Side-chain swaps in a nanobody directed at a YtkA-like domain

The nanobody covered a surface of β-strands and adjoining loops on a YtkA-like domain-containing protein from Chloroflexota, where nonpolar side chains lay among charged, mostly acidic ones. All structures and outcomes described here were computed rather than measured.

Target sequence: MTMDLFFPEDLTPRAAPEETRITELHAEPHPDRSRVRVNMEITPFQTRPYVDITLTDADGNEIATTSFVEPMTWKLEFTLHIRGKADPAGAYRLEARLYYPEGPAAEPVSYEFEIPKAE

Starting binder sequence: QVKLEESGGGLVQAGGSLRLSCAASERIFVKRSNAWFRQAPGAEREFVAVISGFGDRTYYADSVKGRFTISRDNAKVTVYLQMNNLKREDTAVYFCAVPRSNIYPYFGDSADYWGQGTQVTVSS

Predicted structure:
């Protein structure tokens, strides 16, 4: 047997659009209480999806949004800024919606977290 | 530490109803997700229902959708599970919990706090 000629990318199973999901979503507030680091993981995909991200506070106010249009990777790390609040302390909901514009949409996922009061 | 105390379990005939309550010792409980899990004899503990930390979203295991309703009274620091049209398969010890994972609608069976459980027995 001379050898198997598979490239590393061929070893990663990839999901079709109908099976592509957000599999991890969480947020870490920065110690300065004005930023939140988000980590998101997506099923390794055959086709690059769209992902819309919304951050809301406990009163339902939209605090931040961002979108990923056909990201090149399925592990993403990004920062959201808390603006428009004199005191950022409180509860927040991060919501992510993965979809294909002319194709399927996954059920939205959310992650709830708190920003602590200042010391 | 948050202490969770379930009540409202008992013996009920199939097709009947029960309402479980879970009272908590700390107000932080109403700022967190609150969930019900159950464990039948010889089975692994399974997710039943959860209410989000904001209280505005609920999720259910497929086996109980349409029959069970989770709700919360923040003033009483209490979460409820209304169980209608009970089946023999619903026989289990029911636990209330504060789940560790906050990614909705997907939940593991790990939690920061667990109650001691209340027995629900559904007879034919």
């Amino acid at each position: 047997m001379t050898m198997d000629l598979f490239f590393p990318e061929d070893l990663t199973p990839r999901a079709a659009p109908e099976e592509t999901r957000i599999t991890e979503l969480h947020a870490e507030p920065h110690p300065d209480r004005s930023r939140v680091r988000v980590n998101m993981e997506i099923t390794p995909f055959q086709t690059r999806p769209y992902v819309d991200i919304t951050l809301t506070d406990a009163d339902g106010n939209e605090i931040a949004t961002t979108s990923f249009v056909e990201p090149m990777t399925w592990k993403l790390e990004f920062t959201l800024h808390i603006r428009g609040k004199a005191d950022p302390a409180g509860a927040y909901r991060l919501e992510a919606r993965l979809y294909y514009p002319e194709g399927p949409a996954a059920e939205p996922v959310s992650y709830e977290f708190e920003i602590p009061k200042a010391e | 530490q948050v202490k969770l105390e379930e009540s409202g379990g008992g013996l009920v005939q199939a097709g009947g109803s029960l309402r479980l309550s879970c009272a908590a010792s700390e107000r932080i409980f109403v700022k967190r997700s609150n969930a019900w899990f159950r464990q039948a004899p010889g089975a692994e503990r399974e997710f039943v229902a959860v209410i989000s930390g904001f209280g505005d979203r609920t999720y259910y295991a497929d086996s109980v959708k349409g029959r069970f309703t989770i709700s919360r009274d923040n003033a009483k620091v209490t979460v409820y599970l209304q169980m209608n049209n009970l089946k023999r398969e619903d026989t289990a010890v029911y636990f209330c919990a504060v789940p560790r994972s906050n990614i909705y609608p997907y939940f593991g069976d790990s939690a920061d706090y667990w109650g001691q459980g209340t027995q629900v027995t559904v007879s034919s």

Residues were numbered sequentially along each chain, not by an antibody scheme. The binder's CDR3 loop initially lay against target E24, L25, E107 and the strand from V109 to E112, while CDR2 covered target D57, A58, A91 to R93, E95 and E112. Each variant was compared with the parent sequence, meaning the best design up to that point.

(1) Y104F removed the hydroxyl from a CDR3 tyrosine that touched target S110 and E112, hydrogen bonding to E112 and pairing backbones with S110. The prediction was that this swap may render the binder more potent at binding the target. F104 kept only the backbone bond, and the pose shifted: binder I103 gained target V109, while binder F54 lost target A58. The bond to E112 was apparently dispensable, and releasing it may have let the loop settle better. The swap was carried forward.

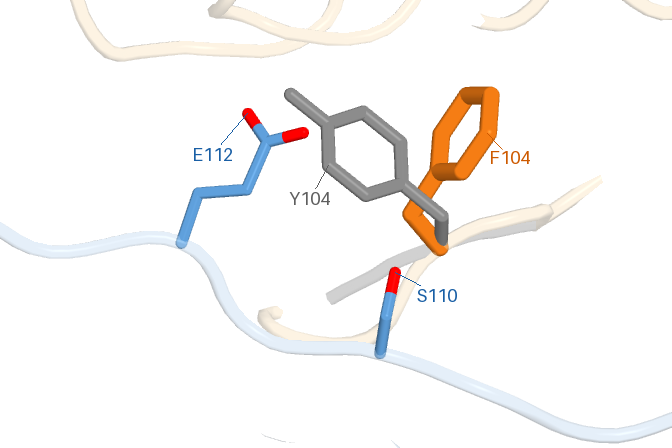
Y104F beside target S110 and E112, with the old side chain in gray, the new one in orange and target residues in blue. Dashes in these pictures mark polar contacts in a single prediction; the description keeps to bonds found in a majority of the models.

(2) R100K exchanged basic residues at a CDR3 position with no persistent target contact. Predicted binding held at about the same level. The lysine likewise found no lasting partner, which probably explained the indifference, and the parent sequence was retained.

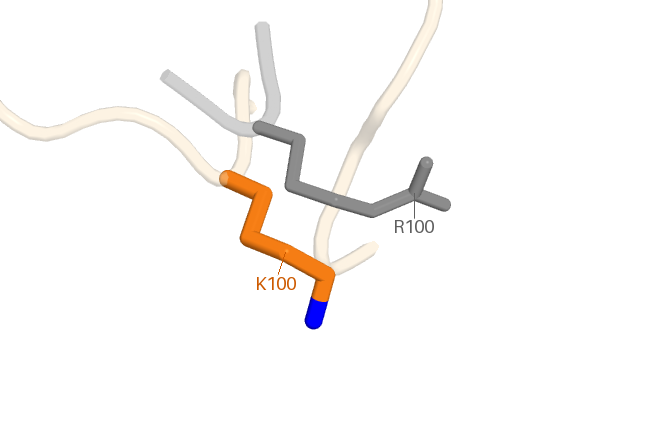
R100K, with no target residue near enough to be drawn.

(3) I103H replaced a CDR3 isoleucine resting against target E24, L25 and V109. Once it was introduced, the modelled interaction weakened greatly. H103 kept V109 and hydrogen bonded to the target T23 backbone, but lost E24 and L25. The bond from this compact, polar ring seemingly could not repay the lost packing, and the swap was dropped.

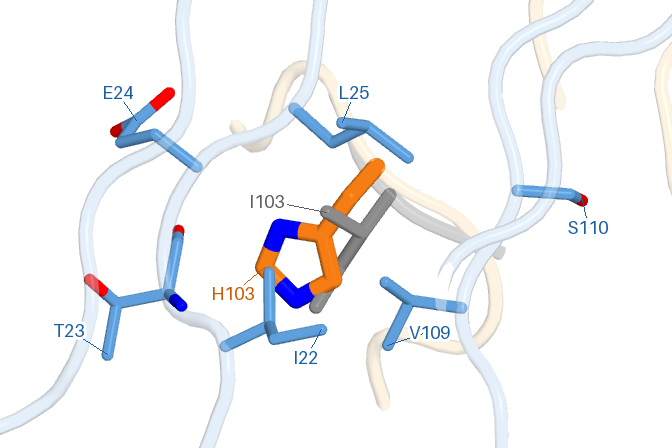
I103H among target I22 to L25, V109 and S110.

(4) N102H altered a CDR3 asparagine that hydrogen bonded to target E24 and leaned on Y111. Relative to the parent sequence, it weakened the predicted association. H102 still touched Y111 but lacked the hydrogen bond, suggesting that the ring could not place its polar atoms as the amide had. Asparagine was kept.

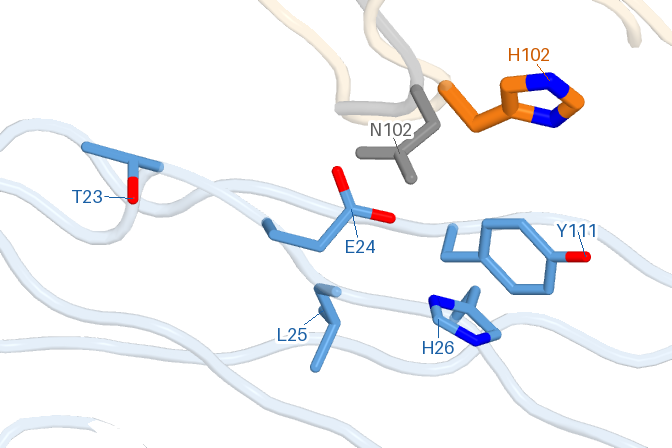
N102H near target T23 to H26 and Y111.

(5) I103F put an aromatic ring in place of the binder isoleucine touching target E24, L25 and V109. This variant was expected to bind more avidly than the parent sequence. F103 preserved those contacts and reached target I22 and T23, while binder N102 gained a hydrogen bond to the target E112 backbone. The larger nonpolar side chain probably covered the patch more fully. The variant became the parent sequence.

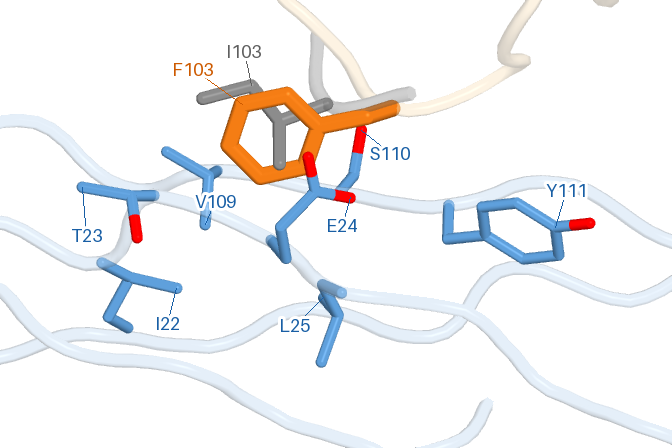
I103F with target I22 to L25 and V109 to Y111.

(6) G53W changed a CDR2 glycine whose backbone hydrogen bonded to target E112. The computed effect was a tighter hold on the target. W53 kept that bond and spread over target A91, E112, F113 and E114. The indole presumably buried surface that glycine had left open, including the nonpolar stems of the glutamates. This swap was also adopted.

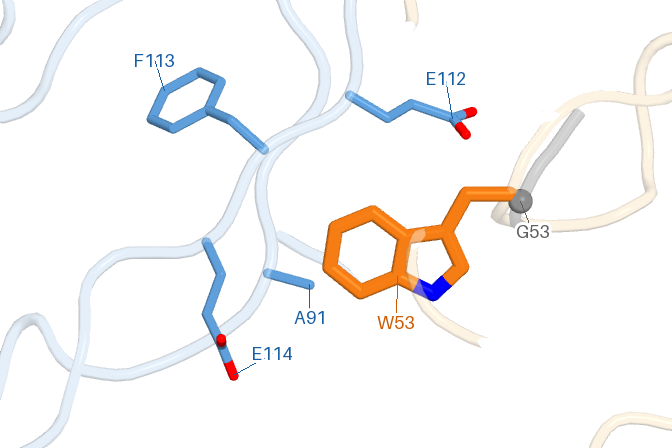
G53W beside target A91, E112, F113 and E114.

(7) N102Y and F103R were made together in CDR3, where N102 had touched target Y111 and bonded to the E112 backbone, and F103 had covered target I22 to L25 and V109. The pair was predicted to render the binder far less potent at binding. The variant could not be placed reliably on the target, so its contacts were unknown. Bulk at 102 or charge at 103 could have been responsible, and neither swap was kept.

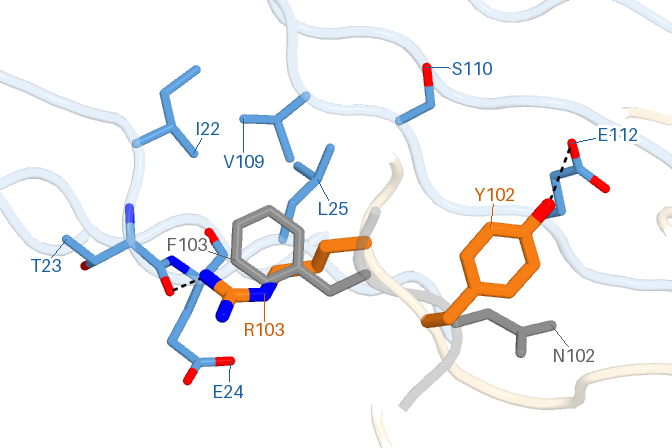
N102Y and F103R with target I22 to L25, V109, S110 and E112.

(8) F54P and F103Y altered both loops. Binder F54 had contacted target A91, Y92, R93 and E112, its backbone bonding to E112, while binder F103 had lain over target I22 to L25 and V109. Modelled binding worsened sharply, and no trustworthy arrangement of the complex emerged. Proline removes both an aromatic ring and a backbone NH, and tyrosine adds a hydroxyl that can be costly to bury, but their effects could not be separated. Both were discarded.

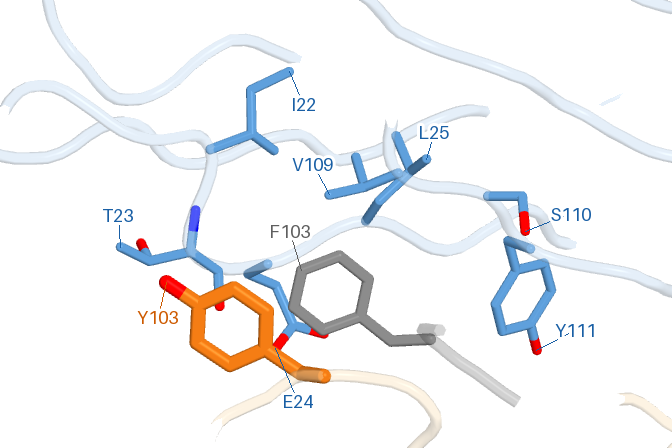
F103Y, laid onto the parent sequence's pose, near target I22 to L25 and V109 to Y111.

(9) F103K placed a charged side chain where the binder's ring had met target I22 to L25 and V109. With lysine introduced, the predicted interaction weakened. K103 touched T23, E24 and L25, but lost I22 and V109 and formed no salt bridge with E24. Its long aliphatic stem probably replaced only part of the ring's packing, and F103 stayed.

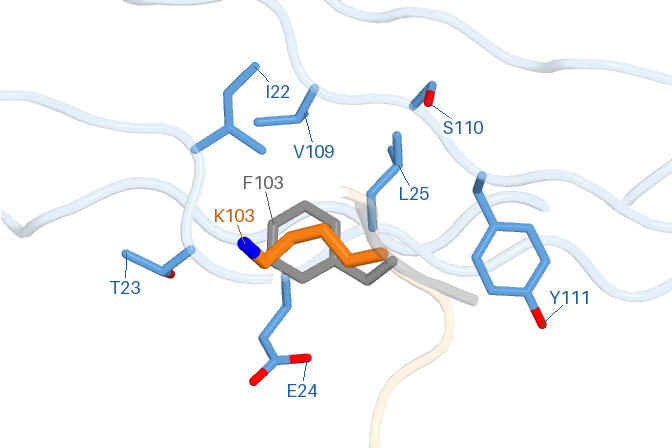
F103K among target I22 to L25 and V109 to Y111.

(10) F54D replaced the CDR2 phenylalanine lying against target A91, Y92, R93 and E112. Relative to the parent sequence, it greatly weakened the computed association, leaving the binder's position uncertain. Aspartate likely forfeited the ring's packing and brought negative charge close to E112, despite the neighboring R93. It was not adopted.

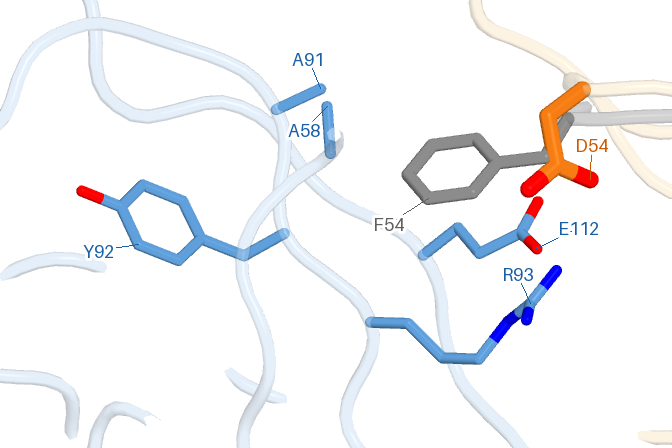
F54D, laid onto the parent sequence's pose, with target A58, A91 to R93 and E112.

(11) F104M and S110E were combined in CDR3. Binder F104 had paired backbones with target S110, whereas the binder's own S110 had no stable contact. The variant was predicted to bind more avidly than the parent sequence. M104 kept the backbone bond and binder E110 found no steady partner, so the contacts did not explain the gain, and neither swap could be credited alone. Both were carried forward.

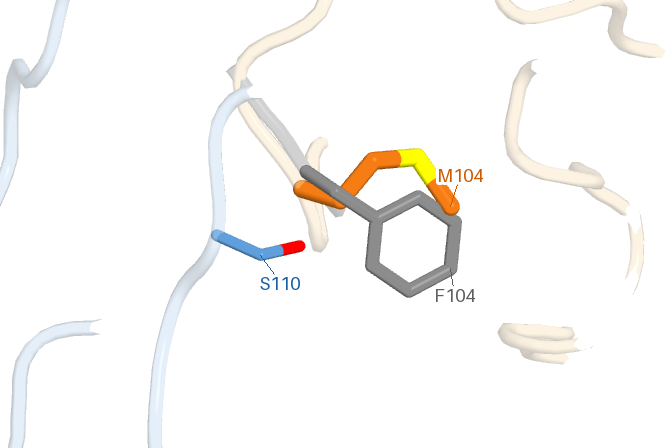
F104M beside target S110.

(12) S52L and P105E changed a CDR2 serine that only grazed target R93 and E112, and a CDR3 proline resting on target V109. The predicted hold became much looser, and the complex could not be modelled with confidence. Leucine may have crowded the interface, or glutamate may have cost the loop the proline's rigidity and nonpolar contact. The parent sequence was retained.

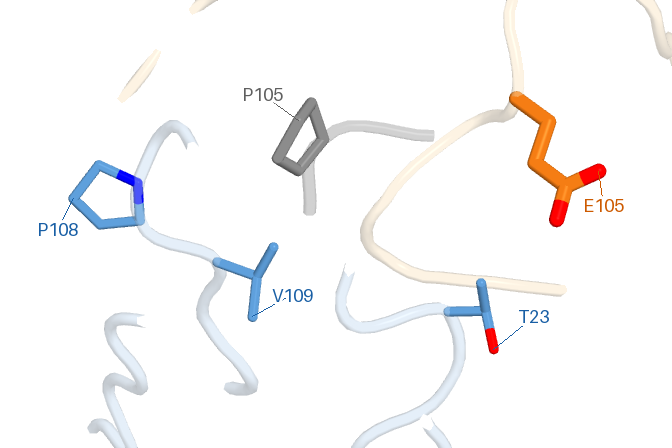
P105E, laid onto the parent sequence's pose, near target T23, P108 and V109.

(13) N102F replaced the binder asparagine that touched target Y111 and bonded to the E112 backbone. By the prediction, it may render the binder far less potent at binding. No dependable placement was found, but a bulky ring unable to replace the amide's hydrogen bond was a plausible cause. The swap was set aside.

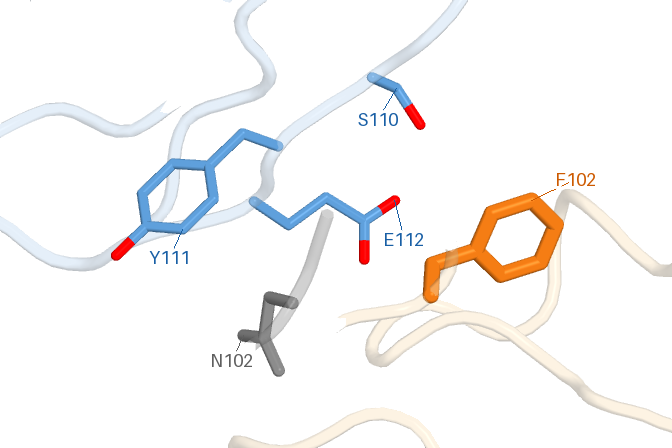
N102F, laid onto the parent sequence's pose, with target S110, Y111 and E112.

(14) N102G removed the same binder side chain from beside target Y111 and E112. Expected binding worsened markedly, and the binder's position was again unresolved. Since both smaller and larger residues had fared poorly, the site probably depended on the amide's particular size and hydrogen bonding. N102 remained.

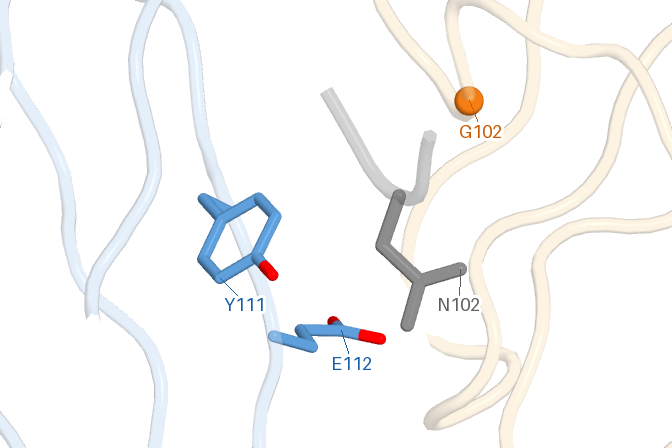
N102G, laid onto the parent sequence's pose, beside target Y111 and E112.

(15) F103I restored the starting residue where the binder's ring had spanned target I22 to L25 and V109. Once it was introduced, the computed interaction weakened greatly. I103 touched only E24 and L25. Lysine had cost less, albeit in an earlier parent sequence, suggesting that reach mattered here as well as nonpolar character. Phenylalanine was kept.

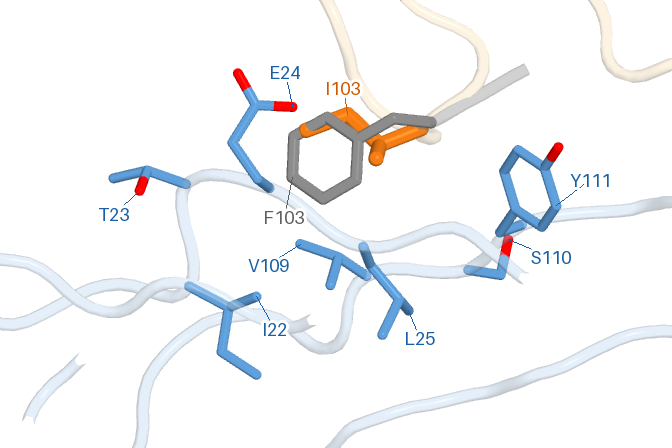
F103I with target I22 to L25 and V109 to Y111.

(16) R57I replaced a CDR2 arginine that formed a salt bridge with target E95 while lying against the like-charged target R93. Relative to the parent sequence, it left the predicted association about the same. I57 kept the contact with R93, and losing the salt bridge may have been offset by relief of the repulsion. The swap was not carried forward.

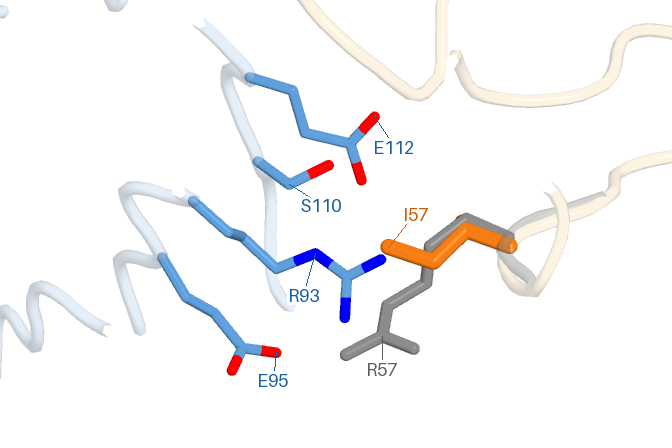
R57I near target R93, E95, S110 and E112.

The best design overall was variant 11, which differed from the start by G53W, I103F, Y104M and S110E. It was predicted to bind far better than the starting binder, through a confidently modelled interface that also included a salt bridge from binder K31 in CDR1 to target E114.

Final binder sequence: QVKLEESGGGLVQAGGSLRLSCAASERIFVKRSNAWFRQAPGAEREFVAVISWFGDRTYYADSVKGRFTISRDNAKVTVYLQMNNLKREDTAVYFCAVPRSNFMPYFGDEADYWGQGTQVTVSS

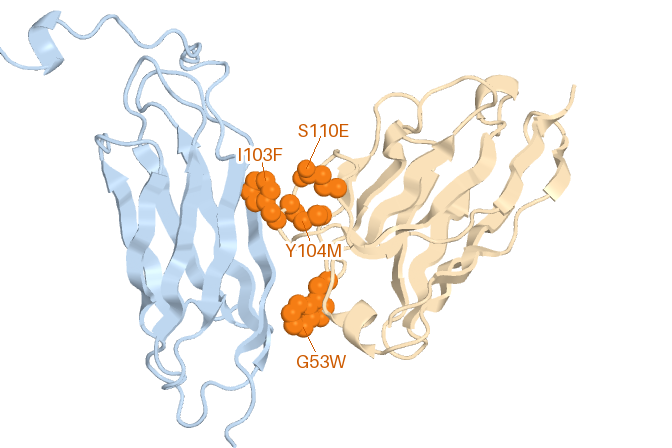
The whole final complex, with the target in pale blue, the binder in pale orange and side chains that differ from the start as orange spheres.

Against this target, the predictions favored large aromatic side chains arranged around hydrogen bonds to the strand bearing target S110 and E112. Binder W53 covered target A91 and E112 to E114, binder F54 covered target A58, A91 to R93 and E112, and binder F103 spanned target I22 to L25 and V109. Asparagine was preferred at binder position 102, where it met target Y111 and bonded to the E112 backbone. Binder position 104 contributed through its backbone and did not need a hydroxyl, while positions 57 and 100 tolerated the swaps tried. The predictions argued against replacing binder N102, putting aspartate at 54, or putting a shorter, polar or charged residue at 103. Less certainly, because they were only changed together, they favored leaving the binder's small S52 and rigid P105 in place.